The target is a response regulator receiver protein from Desulfovibrionaceae.

Target sequence: MPRFLVVDDSSSARRFLQGILTPLGECDMAASGMEAVLSVARAMEDGWRYDAIFMDIMMPEVDGLTACRKIREMEAAAGLDFCDISRIVVISCLSDSGHVLDAQFESGADVYLTKPVEVGAVQEVLRNLGLSGEQLIGMDGEEF

Starting nanobody, numbered sequentially like the target: EVQLVESGGGLVQAGGSLRLSCVASGIGSNLRSVAWYRQPPGNERDWVATIVGSITVYADSVKGRFTVSRDNAKNTLYLQMNSLEPEDTATYYCWDHDRDIWGQGTLVTVSS

Folding the sequences together gives this model.
């Protein structure tokens, strides 16, 4: 069962993504980039990882791209390779796009989504990451 | 019921070192997920460092100069600050994420 982390300083944005993700797996919330770093550090200390992290960019103090870099640093220090690290989906509005281009390459994020985030776009990302439960055509007939 | 108290702040010349302490008290007060923040005069609080169990993470501005450690027997978190710069002048706070509680802070002043 997948484990998700949703990171956004807006409670409504967190609840929207929670509504999409909780049918598919466990979903934890973080209201800031620093809370996201803490949540990932706790998961690693407990011997597990989030399968996907949905990370808003524009947050005060520790922004989402900084949080992503710190998460990647923790994973690298623990010796995790690509198969063992969390997938990170960065979420941005269009006004952020100029800032995001350079920082995205350096942050280590896997996927970039633009606001407003639509259910179909999230589901497509999850399917491409292998986290939707709809991996094969015959299996998709299971009401999910 | 759980309280956090910072200590060890003071006046130090640039290039110097200080060690701050954060002591947790109260029943069941074992620290697991704790962060150091600092608030420079007239500015907002900035994240400094985080420790969860054996995992430590540092802000870019302090990486290589500051070290977080803990003494579980004393229920105490430490921040070792080396190569201090005037820009490190701030009130330093510890924060327990799980309980959402803050200490009262300890002032560090770095003079040139």
């Amino acid at each position: 069962m997948p484990r998700f982390l949703v990171v956004d300083d807006s409670s409504s944005a967190r609840r929207f993504l929670q509504g999409i993700l909780t049918p598919l797996g466990e979903c934890d919330m973080a209201a800031s980039g620093m809370e996201a770093v803490l949540s990932v550090a706790r998961a690693m200390e407990d011997g597990w990882r989030y399968d996907a992290i949905f990370m808003d960019i524009m947050m005060p103090e520790v922004d989402g791209l900084t949080a992503c870099r710190k998460i990647r640093e923790m994973e690298a220090a623990a010796g995790l390779d690509f198969c063992d690290i969390s997938r990170i989906v960065v979420i941005s509005c269009l006004s952020d796009s100029g800032h995001v281009l350079d920082a995205q390459f350096e942050s280590g994020a896997d996927v970039y989504l633009t606001k407003p985030v639509e259910v179909g776009a999230v589901q497509e990302v999850l399917r491409n990451l292998g986290l939707s439960g709809e991996q094969l055509i015959g299996m998709d007939g299971e009401e999910f | 019921e759980v309280q956090l108290v910072e200590s060890g702040g003071g006046l130090v010349q640039a290039g110097g070192s200080l060690r701050l302490s954060c002591v947790a008290s109260g029943i069941g007060s074992n620290l697991r997920s704790v962060a150091w923040y600092r608030q420079p005069p007239g500015n907002e609080r900035d994240w400094v460092a985080t420790i969860v169990g054996s995992i430590t993470v540092y802000a870019d501005s302090v990486k290589g100069r500051f070290t977080v450690s803990r003494d579980n027997a004393k229920n105490t978190l430490y921040l070792q600050m080396n190569s201090l710069e005037p820009e490190d002048t701030a009130t330093y706070y510890c924060w327990d994420h799980d309980r959402d509680i803050w200490g009262q802070g300890t002032l560090v002043t770095v003079s040139s």

All structures and binding effects here are computed by a prediction model, not measured.

The nanobody's V52, in CDR2, rests against the target's helical A41 and R42. What does V52I do?

Prediction: The mutation is computed to be unfavorable, and the starting design remains the incumbent. The candidate cannot be placed confidently on the target, perhaps because the extra carbon crowds a snug fit.

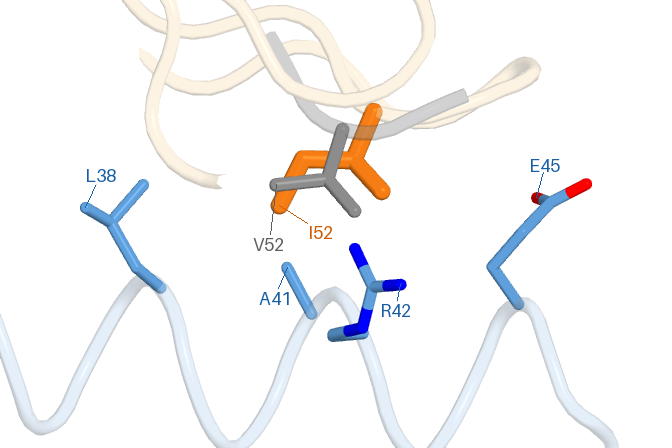
V52I near target L38, A41, R42 and E45, with the old side chain gray, the new one orange and target residues blue. The close-ups each come from a single predicted structure, whose polar contacts are dashed; the text goes by what most predictions agree on, which may be fewer bonds.

T50, also in CDR2, touches the target's L38. How does T50V fare?

Prediction: This change is predicted to be helpful and enters the incumbent. Valine reaches the target's M34 as well as L38. Replacing a hydroxyl with a methyl preserves the shape and probably suits these nonpolar neighbors better.

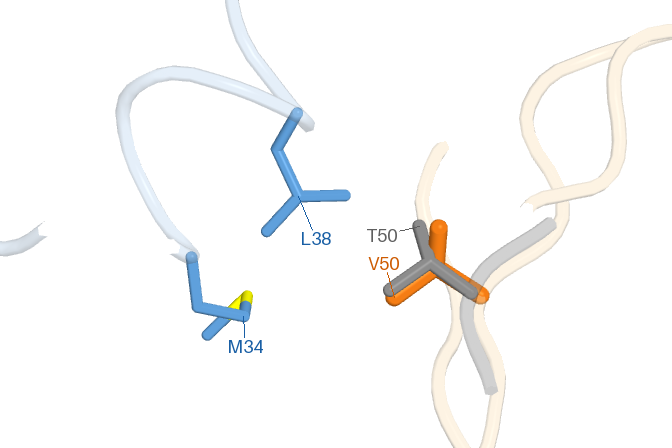
T50V with target M34 and L38.

The nanobody's V34, in CDR1, makes no lasting target contact, while G53 in CDR2 grazes the target's E45. What follows from V34L with G53D?

Prediction: The pair is computed to be favorable, and both mutations are kept. L34 still has no stable contact, and D53 lies against target E45 despite their like charges. Hydrogen bonds appear from the nanobody's I55 backbone to E45, and from its Y37 to target E61. CDR2 may be better positioned, but neither mutation can be credited alone.

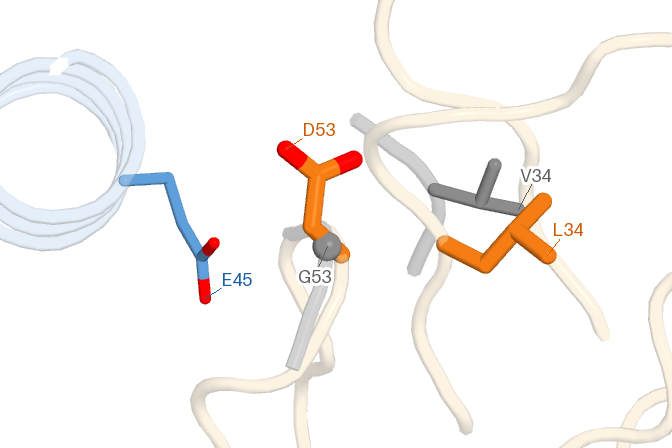
G53D and V34L, with target E45.

In CDR2, I55 nestles among the target's A41, M44, E45 and M74, and its backbone hydrogen-bonds to E45. V57 meets target V37, K70 and M74. What about I55P with V57I?

Prediction: Together they are predicted to be very harmful, so the incumbent stands. No reliable binding arrangement emerges. Proline lacks a backbone NH and isoleucine adds bulk, so either could upset the fit.

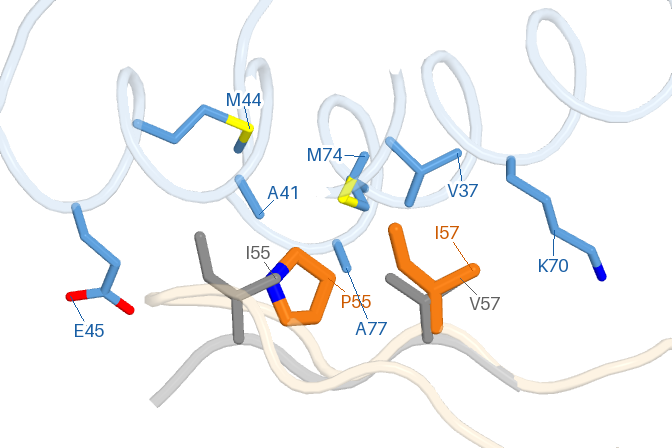
I55P and V57I laid onto the earlier design's pose, with target V37, A41, M44, E45, K70, M74 and A77.

R32 in CDR1 leans on the target's R42 and forms a salt bridge with its D46. S54 in CDR2 hydrogen-bonds to target E45 through backbone and side chain. What happens with R32P and S54W?

Prediction: This candidate is computed to be strongly unfavorable and is dropped. Its placement is uncertain. Losing arginine's charge, losing serine's hydroxyl or accommodating a large ring could each be responsible.

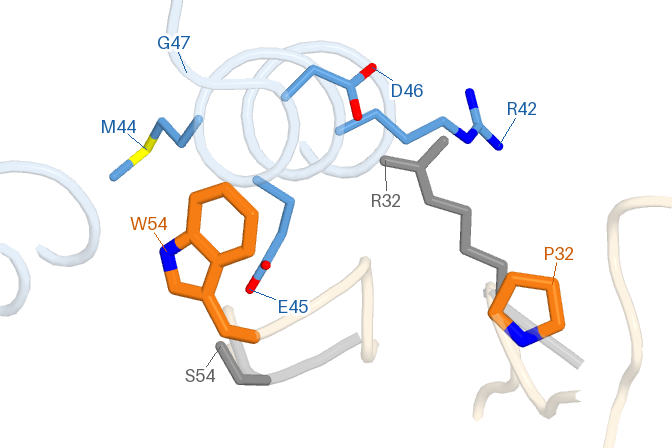
R32P and S54W laid onto the earlier design's pose, with target R42, M44, E45, D46 and G47.

The nanobody's D53 sits against the similarly charged E45 of the target. What is the effect of D53S?

Prediction: Serine is predicted to be very harmful, and D53 stays. S53 still touches E45, but the nanobody's S54 and I55 lose their backbone hydrogen bonds to it. Aspartate may support a loop shape whose value outweighs the charge repulsion.

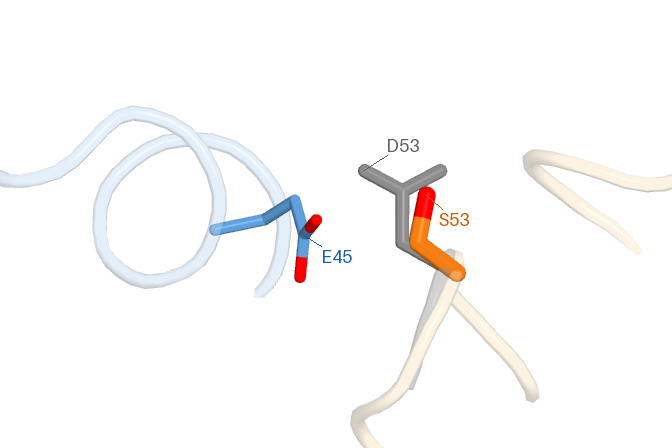
D53S with target E45.

S29 in CDR1 has no persistent target contact, and W95 in CDR3 only brushes the target's L38. How do S29A and W95F compare with the incumbent?

Prediction: The combination is computed to be favorable and becomes the incumbent. Neither new residue touches the target consistently, and the hydrogen bond from nanobody Y37 to target E61 disappears. The contacts do not explain the gain or show which mutation supplies it.

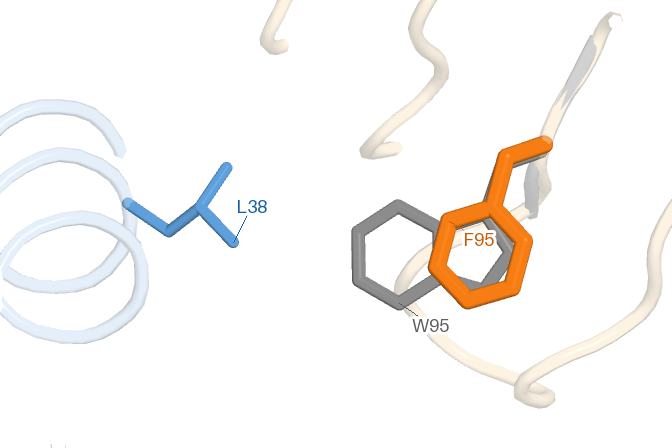
W95F with target L38.

S33 in CDR1 hydrogen-bonds to the target's R42. What does S33T change?

Prediction: Threonine is predicted to be harmless, with no clear gain, so S33 remains. T33 keeps the hydrogen bond and rests against target L38 and R42, while nanobody V50 regains contact with L38. The shared hydroxyl may be what matters.

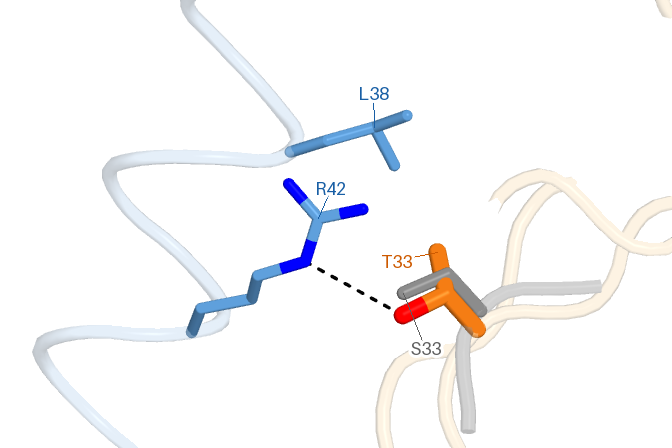
S33T with target L38 and R42.

The nanobody's V57 lies among the target's V37, K70 and M74. What comes of V57E?

Prediction: Glutamate is computed to be highly unfavorable and is not adopted. The model finds no convincing complex. Although target K70 offers a positive charge, the carboxylate would probably be partly buried beside V37 and M74, and near the acidic E73.

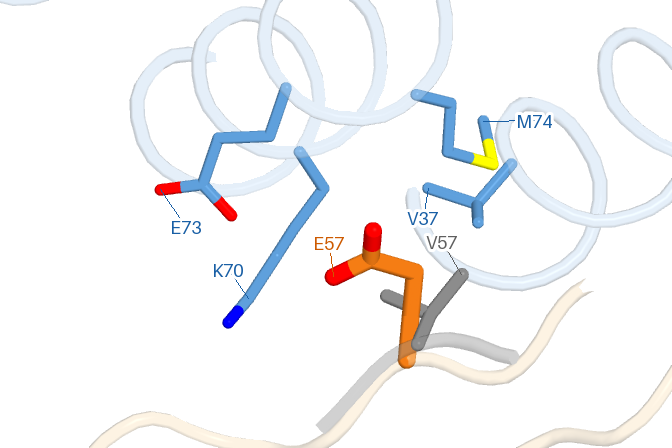
V57E with target V37, K70, E73 and M74.

In CDR3, H97 contacts the target's M34 and L38, and D98 forms a salt bridge with its R42. How does H97V with D98Q turn out?

Prediction: The incumbent holds, as the pair is predicted to be very harmful. No dependable pose results. Valine may fall short of the surface histidine covers, and neutral glutamine cannot form a salt bridge, but their effects are not separated.

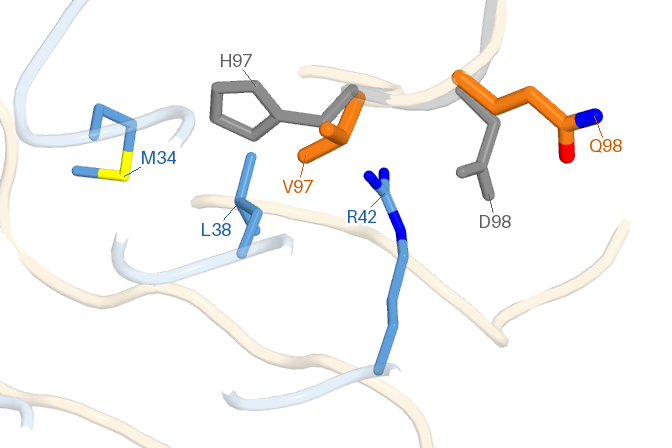
H97V and D98Q laid onto the earlier design's pose, with target M34, L38 and R42.

The nanobody's R32 now lies along target R42, hydrogen-bonds to its backbone and pairs with D46. Its D53 adjoins target E45. What do R32M and D53F do?

Prediction: These mutations are computed to be strongly unfavorable, and neither is kept. M32 has no lasting contact, while F53 still touches E45. Hydrogen bonds from nanobody S33 to target R42, and from the I55 backbone to E45, vanish. Both loops probably lose polar support.

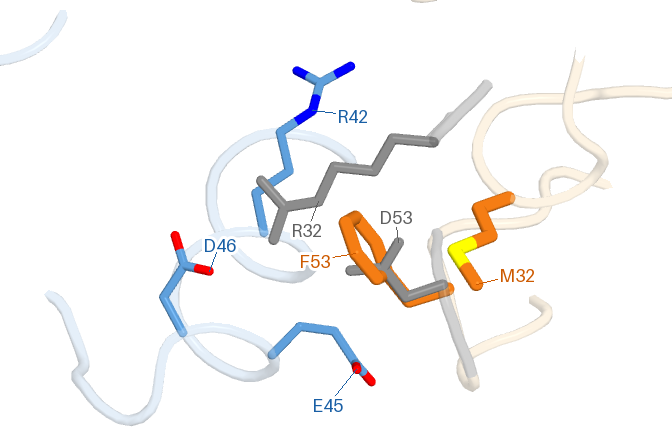
R32M and D53F with target R42, E45 and D46.

With nanobody R32 engaging target R42 and D46, and I55 meeting target A41, M44, E45 and M74, what results from R32K plus I55L?

Prediction: The candidate is predicted to be very harmful and is set aside. K32 makes no stable contact, and L55 touches only A41 and E45. Hydrogen bonds from nanobody S33 to R42 and from the S54 backbone to E45 also go, and nanobody D60 no longer sits close to the like-charged target E73. Leucine's different branching may keep it from the methionines.

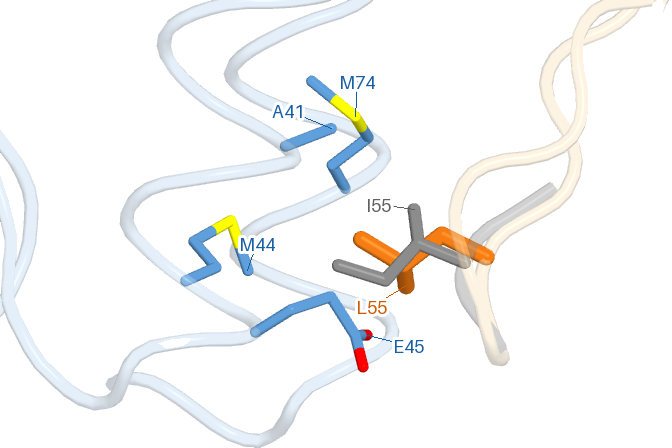
I55L with target A41, M44, E45 and M74.

What does R32K do alone, replacing the arginine that holds the target's R42 and D46?

Prediction: Lysine is computed to be unfavorable, so arginine stays. K32 again has no consistent contact, although nanobody V50 picks up target L38. Charge alone seems insufficient without arginine's broad, hydrogen-bonding guanidinium group. The milder loss suggests that I55L added its own penalty in the previous candidate.

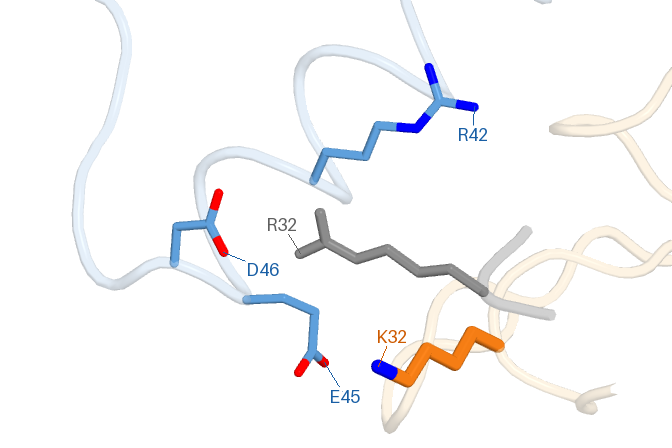
R32K with target R42, E45 and D46.

The nanobody's S33 and D98 both engage target R42, by a hydrogen bond and a salt bridge respectively. What about S33F with D98E?

Prediction: This pairing is predicted to be harmful, leaving the incumbent unchanged. Both new residues merely skim R42. Nanobody R32 loses its hold on target R42 and D46, while V50 gains L38. Larger side chains may disrupt the network around R42, though either could be the cause.

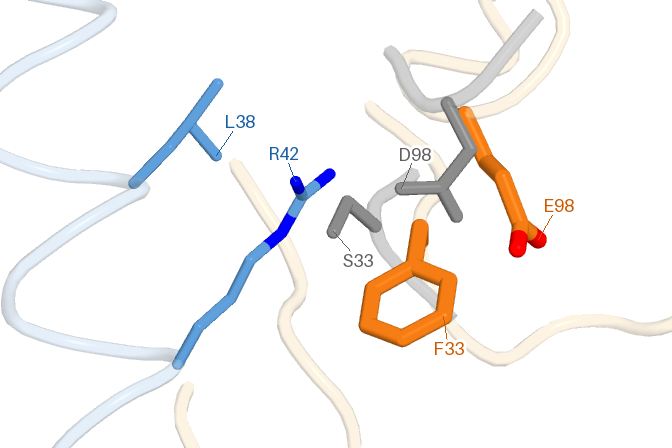
S33F and D98E with target L38 and R42.

Nanobody S33 hydrogen-bonds to target R42, and D53 borders target E45. What follows from S33K and D53V?

Prediction: The result is computed to be highly unfavorable, and both mutations are discarded. K33 touches target L38 but brings positive charge near R42, while V53 stays against E45. Nanobody V50 gains L38, but R32 lets go of R42 and D46. Repulsion, loss of aspartate's possible loop support, or both may contribute.

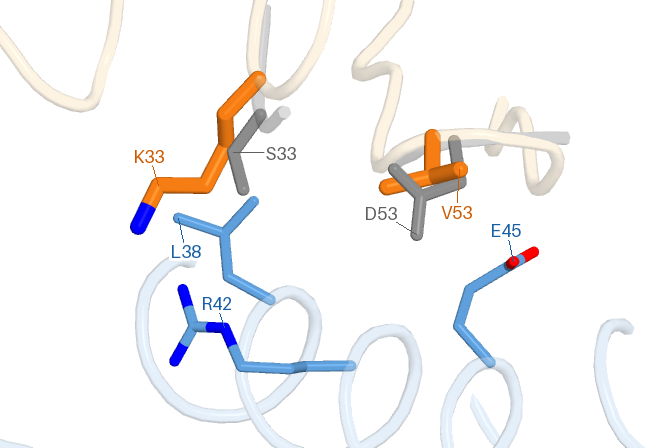
S33K and D53V with target L38, R42 and E45.

The best design overall carries S29A, V34L, T50V, G53D and W95F. It is computed to be far more favorable than the start, with a confidently modelled interface.

Final sequence: EVQLVESGGGLVQAGGSLRLSCVASGIGANLRSLAWYRQPPGNERDWVAVIVDSITVYADSVKGRFTVSRDNAKNTLYLQMNSLEPEDTATYYCFDHDRDIWGQGTLVTVSS

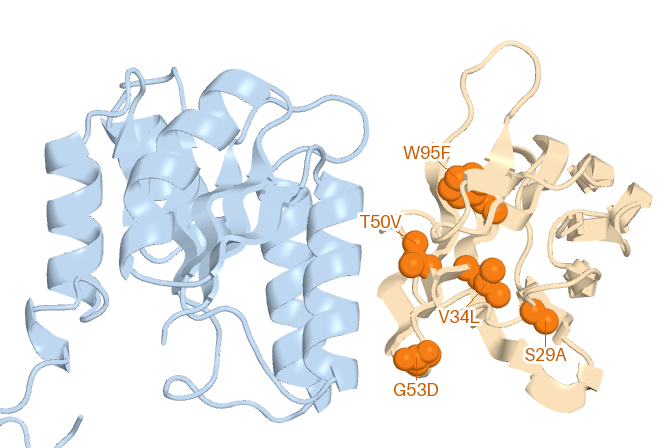
The final complex, with the target pale blue, the nanobody pale orange and side chains that differ from the start as orange spheres.

Against this largely helical surface, the predictions favor closely fitting nonpolar side chains in CDR2: V50 by target M34, V52 by A41 and R42, I55 by M44 and M74, and V57 by V37 and M74. The nanobody's W47 and H97 also cover target M34.

Around these, they favor specific polar partners. Target R42 and D46 are served by arginine at nanobody position 32, a small hydroxyl side chain at 33 and aspartate at 98. Target E45 takes hydrogen bonds from S54 and I55, apparently aided by D53. The nanobody's Y58 backbone, D60 and K63 engage the target's R69, K70 and E73 patch, though those positions were never varied.

The predictions argue against extra bulk at nanobody position 52, glutamate at 57, lysine at 32 and serine at 53. With less certainty, since they appear only in pairs, they also discourage proline at 32 or 55, leucine at 55, large residues at 33 or 54, and replacing H97 or D98.